The target is an Lrp/AsnC family transcriptional regulator from Thermoprotei, possibly a single domain of it.

Target sequence: MSKLVESYILILVETGKEYEVAEEIKRIKGVEDVLITYGIYDIVVKVETESLEKLNEIVTRIRRIPGVRQTTTLVGVGV

Starting nanobody, numbered sequentially along the chain: QVQLVESGGGLVQAGGSLRLSCAASGSTSGIFSMGWYRQAPGKQRELVAVIFIDGSTNYADSVEGRSTISSDNAKNTVYLQLSSLKPEDTAVYYCNALRLAIGPDEPDEEYWGQGTQVTVSS

A model of the two together, with the target as the first chain:
């Protein structure tokens, strides 16, 4: 089995866009979980990908969803 | 802030070669990927090639076998060597970088160059 890259993406969205953006994110291949959250971030996304190339595709695709203001990506280094 | 400056575009005959350069300056720590996109008239911008921080690369099918992306980390510069050029390769080529978050107040950011024209004549 190939080794997966695990990442978390913390997202800020325009007020009122939380559910719309979360639903679009759920449709992206490699997205394992999507949470709308309380606090300083609006959405937290768990991502599992087979390569950095796939992670790059997901991050850039999320950033282009209407209503996304900011992403912060934490790339796992294994544990 | 990261600034990207492209060079190396121009007019070339079909079958020829060009080397595009993209120099990154500013706050370049945290750059995760650098690469090239292109946009031909009337078409959407498309990926050409990208290099990641681990040295791995990815190429669009349309240029695979005819292009090589490489980096000179000492100069924060990425190169795209294009060979066996075809009129279909005519486009504005844009350098792109994705910098992942480097601190609590510096989230992910994507940067684009101003573009360099590549024109391939028959």
């Amino acid at each position: 089995m190939s080794k997966l890259v695990e990442s978390y993406i913390l997202i800020l969205v325009e007020t009122g866009k939380e559910y719309e953006v979360a639903e679009e994110i759920k449709r992206i291949k490699g997205v394992e979980d999507v949470l709308i959250t309380y606090g300083i971030y609006d959405i937290v996304v768990k991502v599992e990908t087979e390569s950095l190339e796939k992670l790059n595709e997901i991050v850039t695709r999320i950033r282009r969803i209407p209503g996304v203001r900011q992403t912060t990506t934490l790339v796992g280094v294994g544990v | 802030q990261v600034q990207l400056v492209e060079s190396g575009g121009g007019l070339v005959q079909a079958g020829g070669s060009l080397r595009l350069s993209c120099a990154a300056s500013g706050s370049t720590s945290g750059i995760f990927s650098m690469g090239w996109y292109r946009q031909a008239p009337g078409k959407q911008r498309e990926l050409v090639a990208v290099i990641f921080i681990d040295g791995s690369t990815n190429y669009a099918d349309s240029v695979e076998g005819r292009s090589t992306i490489s980096s000179d980390n000492a100069k924060n510069t990425v190169y795209l060597q294009l060979s066996s050029l075809k009129p279909e390769d005519t486009a504005v080529y844009y350098c792109n970088a994705l910098r992942l978050a480097i601190g609590p107040d510096e989230p992910d950011e994507e940067y684009w160059g101003q573009g360099t024209q590549v024109t391939v004549s028959s």

None of these binders was made or tested, and all structures and binding effects are computed predictions.

The first round combined the binder mutations F52K and E110Q. F52 in CDR2 lay against the target's helical residues L52, E53 and N56, and E110 in CDR3 formed a salt bridge with target R64. The pair ranked far worse than the starting design and gave no reliable pose. Losing either the nonpolar cover or the charge pairing could have been responsible.

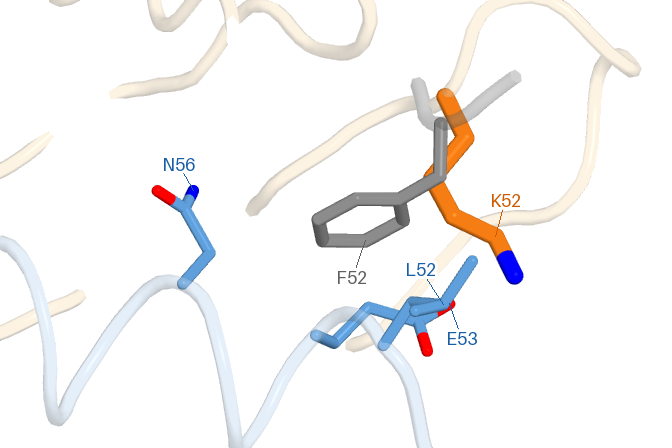
F52K near target L52, E53 and N56, with the old side chain gray, the new one orange and target residues blue. Here and below, any dashes link polar atoms that lie close in one sampled model; the description keeps to bonds found in a majority of the models.

Next came S33T and E110D. In CDR1, S33 hydrogen-bonded to target N56, while E110 paired with target R64. The predicted effect was strongly negative, and the binder could not be placed with confidence. Aspartate may have been too short, or threonine's extra methyl awkward.

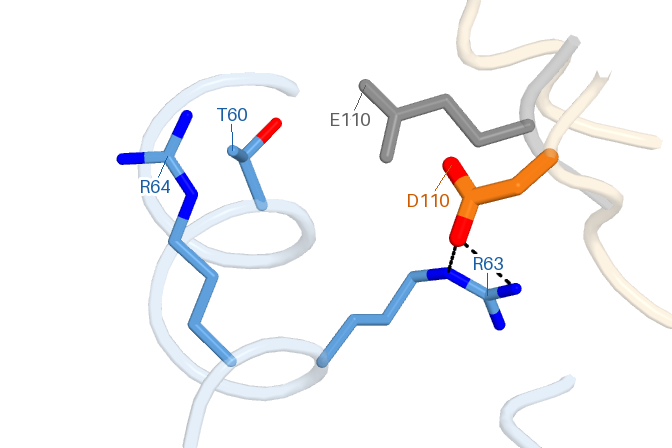
E110D near target T60, R63 and R64.

N58R and L98V altered a CDR2 asparagine that hydrogen-bonded to target E53 and a CDR3 leucine resting on target V59. A large predicted loss followed, with no dependable pose. Arginine offered a complementary charge but may have been too bulky, and valine may have fallen short of V59.

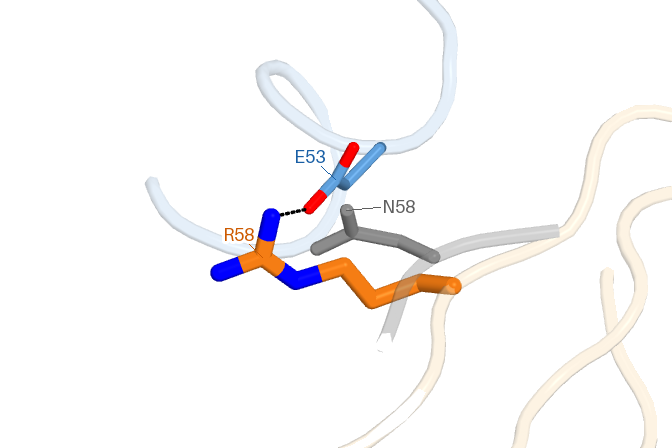
N58R near target E53.

Round four placed leucines at two binder positions, S33L and F52L, replacing the serine bonded to target N56 and the ring over target L52, E53 and N56. It ranked far worse. L33 touched N56 without a hydrogen bond, and the binder's L52 reached only E53. Binder L98 also left target V59, and D108 lost a backbone bond to target R63, suggesting that the disturbance spread to CDR3.

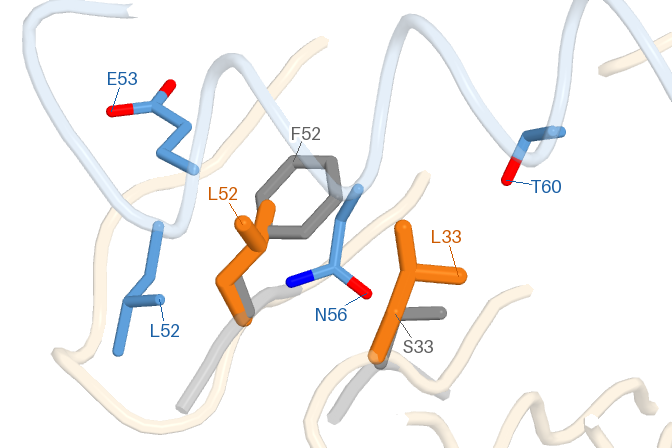
F52L and S33L near target L52, E53, N56 and T60, with the old binder laid onto the new pose.

D105Y changed a CDR3 residue that had no persistent contact with the target. It was predicted to be tolerated, ranking about level, and the starting design remained the running best. The tyrosine found no partner either, which probably explained the indifference.

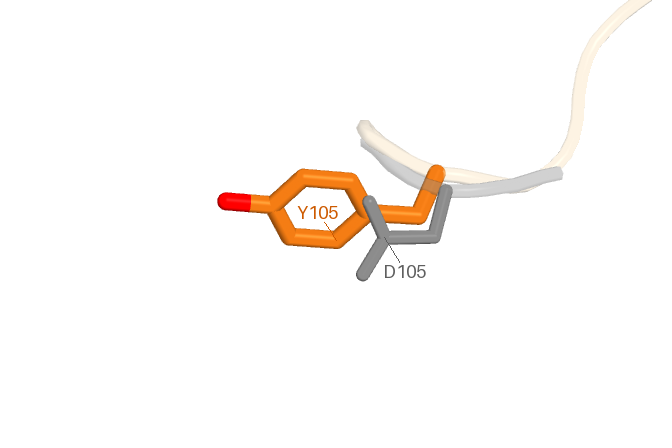
D105Y, with no target residue close enough to draw.

F32W and D108N were tried together. F32 in CDR1 sat against target L52, L55 and N56, while D108 in CDR3 hydrogen-bonded to target T71, T73 and R63. The pair was predicted to impair binding. The pose changed, with W32 against target E57, T60 and R61, and N108 bonded to target N56 and T60. The larger ring may not have fitted the original patch, or the amide may have held the target's strand less well.

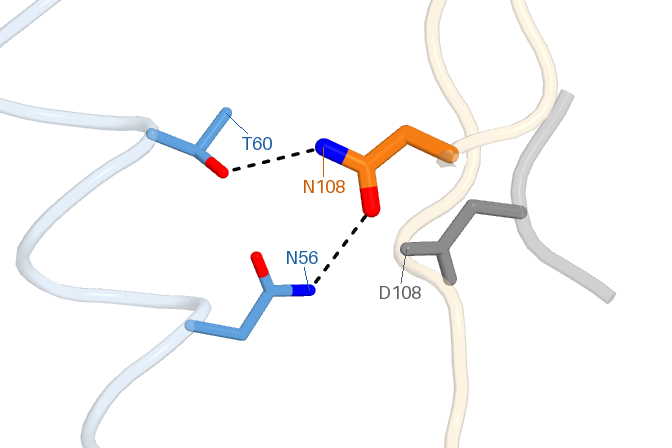
D108N near target N56 and T60, with the old binder laid onto the new pose.

N58S shortened the binder side chain that touched and hydrogen-bonded to target E53. This design ranked better and became the running best. Serine kept the same contacts, so they did not explain the gain, although a compact hydroxyl may form that bond with less strain.

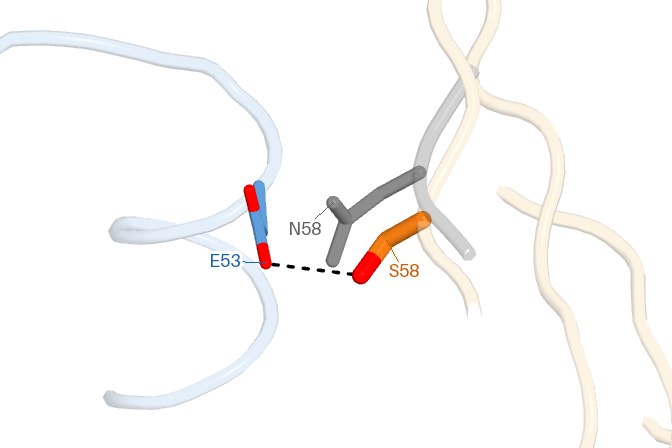
N58S near target E53.

Round eight added F52V, at the binder's ring over target L52, E53 and N56, and D105Y, at the uncontacted CDR3 position. The predicted effect was positive, and both were carried forward. V52 kept the same partners. Binder Y37, in the framework, gained a hydrogen bond to target R64, and E110 added a salt bridge to target R63 as D108 lost its backbone bond there. Since D105Y alone had been neutral, valine was the likelier cause, perhaps letting the binder settle closer to the arginines.

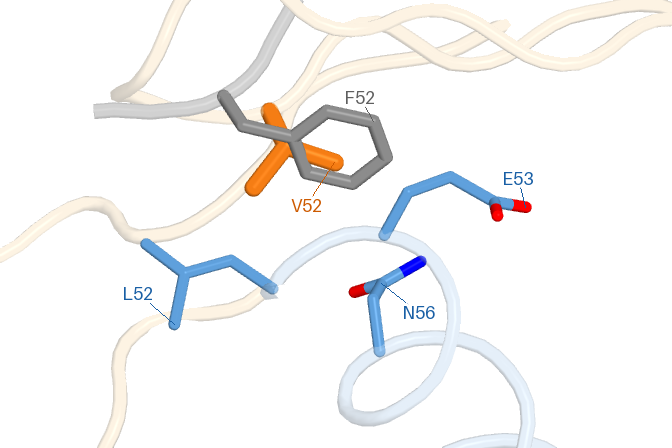
F52V near target L52, E53 and N56.

I53H and E106D changed a CDR2 residue that grazed target L52 and a CDR3 residue with no lasting contact. The ranking was essentially unchanged, and neither was kept. Both retained their marginal roles, which probably left room for substitution, though binder A101 slipped off target T72.

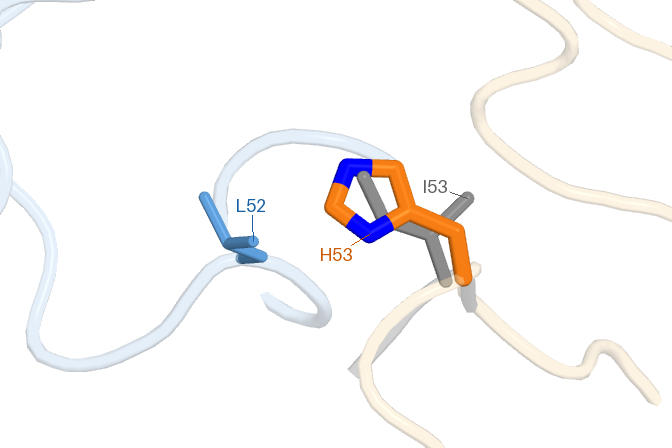
I53H near target L52.

A101L and D108N both lay in CDR3, where A101 rested on target T72 and D108 bonded along target T71 to T73. They were predicted to be severely damaging. L101 only brushed target V75. N108 kept its bonds to T71 and the T73 side chain but lost the one to the T73 backbone. A carboxylate accepts hydrogen bonds at both oxygens, which may suit this strand better than an amide, but the bulkier leucine could also have been at fault.

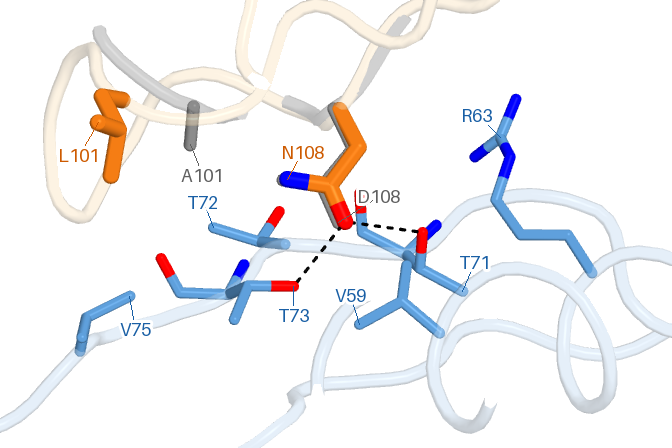
D108N and A101L near target V59, R63, T71, T72, T73 and V75.

The following round paired L98D, at the binder's contact with target V59, with E106Q, at a position without a regular partner. It ranked far below the running best. D98 formed a salt bridge with target R63 and Q106 skimmed target T72, but the V59 contact and the bond from binder Y37 to target R64 disappeared. The new charge pair apparently did not make up for them.

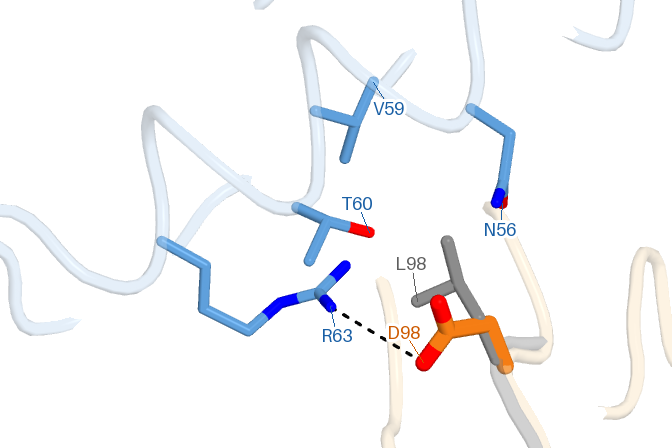
L98D near target N56, V59, T60 and R63.

S33T returned alongside T57E, altering the binder serine bonded to target N56 and a CDR2 threonine just within reach of target E53. The predicted loss was large. T33 kept the bond and pressed against N56, while E57 made no stable contact. Crowding at N56 or repulsion from E53 was plausible, but the contacts showed no clear cause.

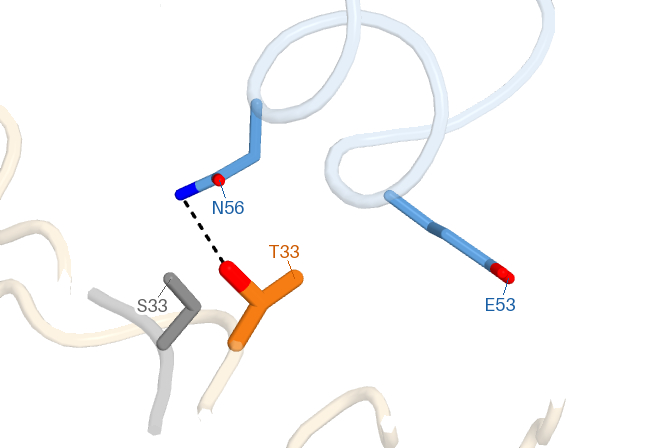
S33T near target E53 and N56.

D54S and E106G trimmed a CDR2 residue lying against target L52 and the unengaged CDR3 glutamate. The variant ranked worse. S54 hardly reached L52, G106 had no partner, and binder S58 lost its hold on target E53. D54 may have helped position CDR2, though glycine could also have loosened CDR3.

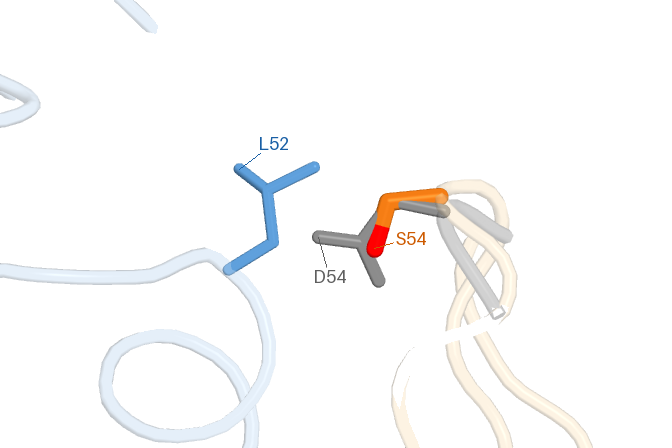
D54S near target L52.

Round fourteen tested D54G and A101V, at the binder's contacts with target L52 and T72, respectively. These were predicted to impair binding greatly. G54 lost contact, and V101 only grazed target T73. Binder I53 moved against L52, but S58 again lost its bond to target E53. That repetition supported a positioning role for D54, while valine may have been too wide beside T72.

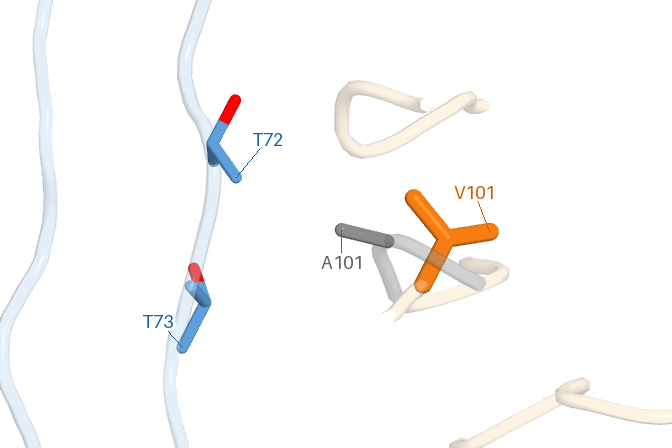
A101V near target T72 and T73.

L98V and E110R replaced the binder leucine on target V59 and the glutamate bridging target R63 and R64. The predicted effect was heavily negative. V98 lost contact, and R110 hydrogen-bonded to target T60 but brought a positive charge close to R63. Binder Y37 let go of R64, although E106 gained a backbone bond to target T72. Repulsion and lost nonpolar contact probably both mattered.

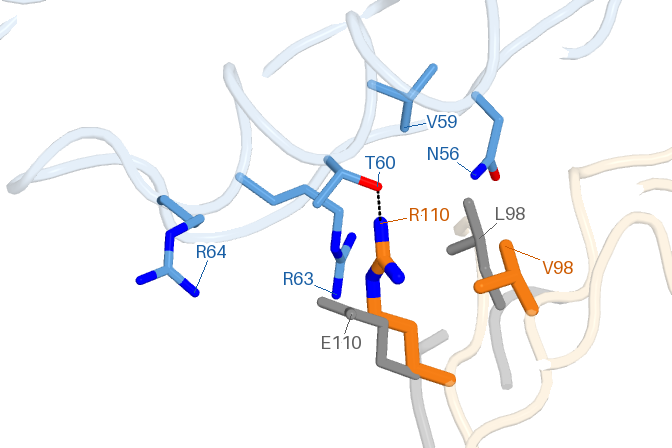
E110R and L98V near target N56, V59, T60, R63 and R64.

A101I and E110S changed the binder alanine on target T72 and the same bridging glutamate. This pair ranked far worse. I101 made only glancing contact with target T73, and S110 with target R63, although binder D108 regained its backbone bond to R63. Serine could not form the salt bridges, and isoleucine, like the other larger residues at 101, apparently could not sit against T72.

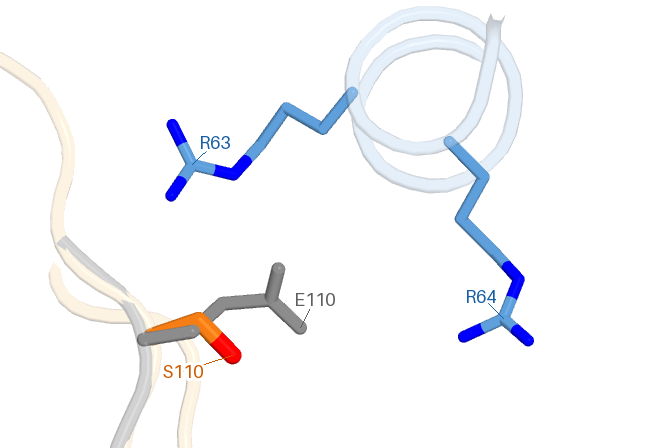
E110S near target R63 and R64.

D108R, made alone, replaced the binder aspartate bonded along target T71 to T73. It was predicted to be highly damaging, and no trustworthy pose emerged. A long, positive side chain probably could neither accept the strand's hydrogen bonds nor sit comfortably near target R63.

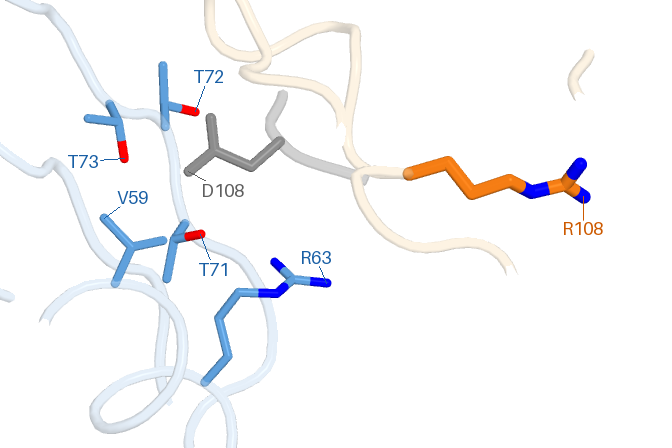
D108R near target V59, R63, T71, T72 and T73, with the variant laid onto the earlier design's pose.

I102T and E109Y involved a CDR3 residue without sustained contact and another that lightly touched target R63. The pair was predicted to be advantageous and joined the running best. Neither new side chain engaged the target further. Binder E106 gained a backbone bond to target T72, while E110 lay less snugly against R63 but kept its salt bridges. The benefit may have come through loop shape, and could not be assigned to either mutation.

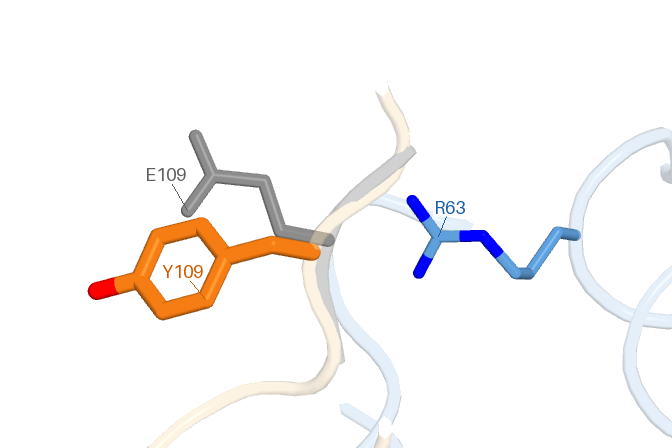
E109Y near target R63.

N96Y and D108E altered a CDR3 asparagine at the fringe of target R64 and the strand-binding aspartate. The result was a predicted loss. Y96 brushed target T60 and R64. E108 kept its side-chain bonds but lost the backbone pairing with target T71. Binder E110 moved closer to target R63, while L100, A101 and P104 lost target T73, T72 and Y41, respectively. Glutamate's extra length may have pushed the loop outward, though tyrosine could have contributed.

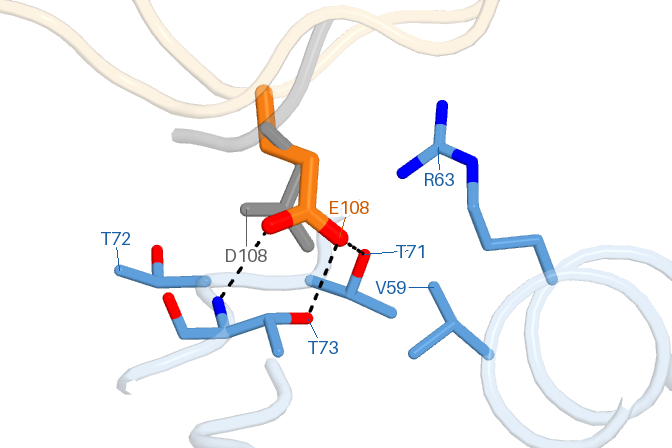
D108E near target V59, R63, T71, T72 and T73.

The overall best design came from round eighteen and carried F52V, N58S, I102T, D105Y and E109Y. It ranked far better than the start, with a confidently predicted interface.

Final sequence: QVQLVESGGGLVQAGGSLRLSCAASGSTSGIFSMGWYRQAPGKQRELVAVIVIDGSTSYADSVEGRSTISSDNAKNTVYLQLSSLKPEDTAVYYCNALRLATGPYEPDYEYWGQGTQVTVSS

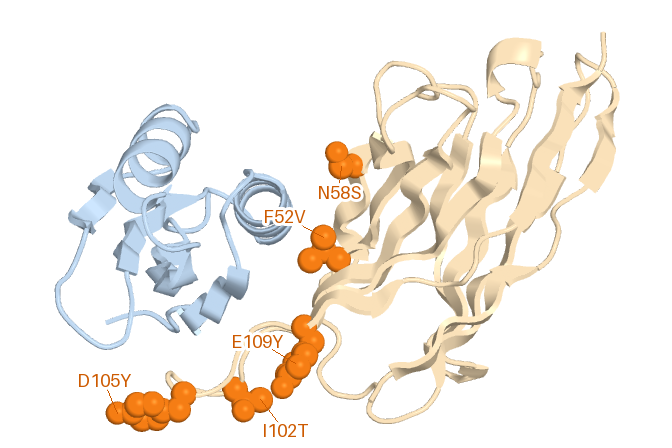
The final complex, with the target pale blue, the binder pale orange and side chains that differ from the start as orange spheres.

The predictions favored a binder that gripped both the target's helix and its strand. Along target T71 to T73, they favored aspartate at binder position 108, with alanine at 101 and leucine at 100 lying against the threonines. Target R63 and R64 suited glutamate at 110, supported by binder Y37, and target V59 suited leucine at 98. Around target L52, E53 and N56, the preferred binder residues were phenylalanine at 32, valine at 52, aspartate at 54 and small hydrogen-bonding serines at 33 and 58.

The predictions argued against positive charge near the target's arginines, any of the replacements tried at 108 or 110, larger residues at 33 or 101, and shorter ones at 54 or 98. Most of these warnings rested on paired mutations, with only D108R isolated. Peripheral CDR3 positions such as 102, 105 and 109 appeared the most open to variation.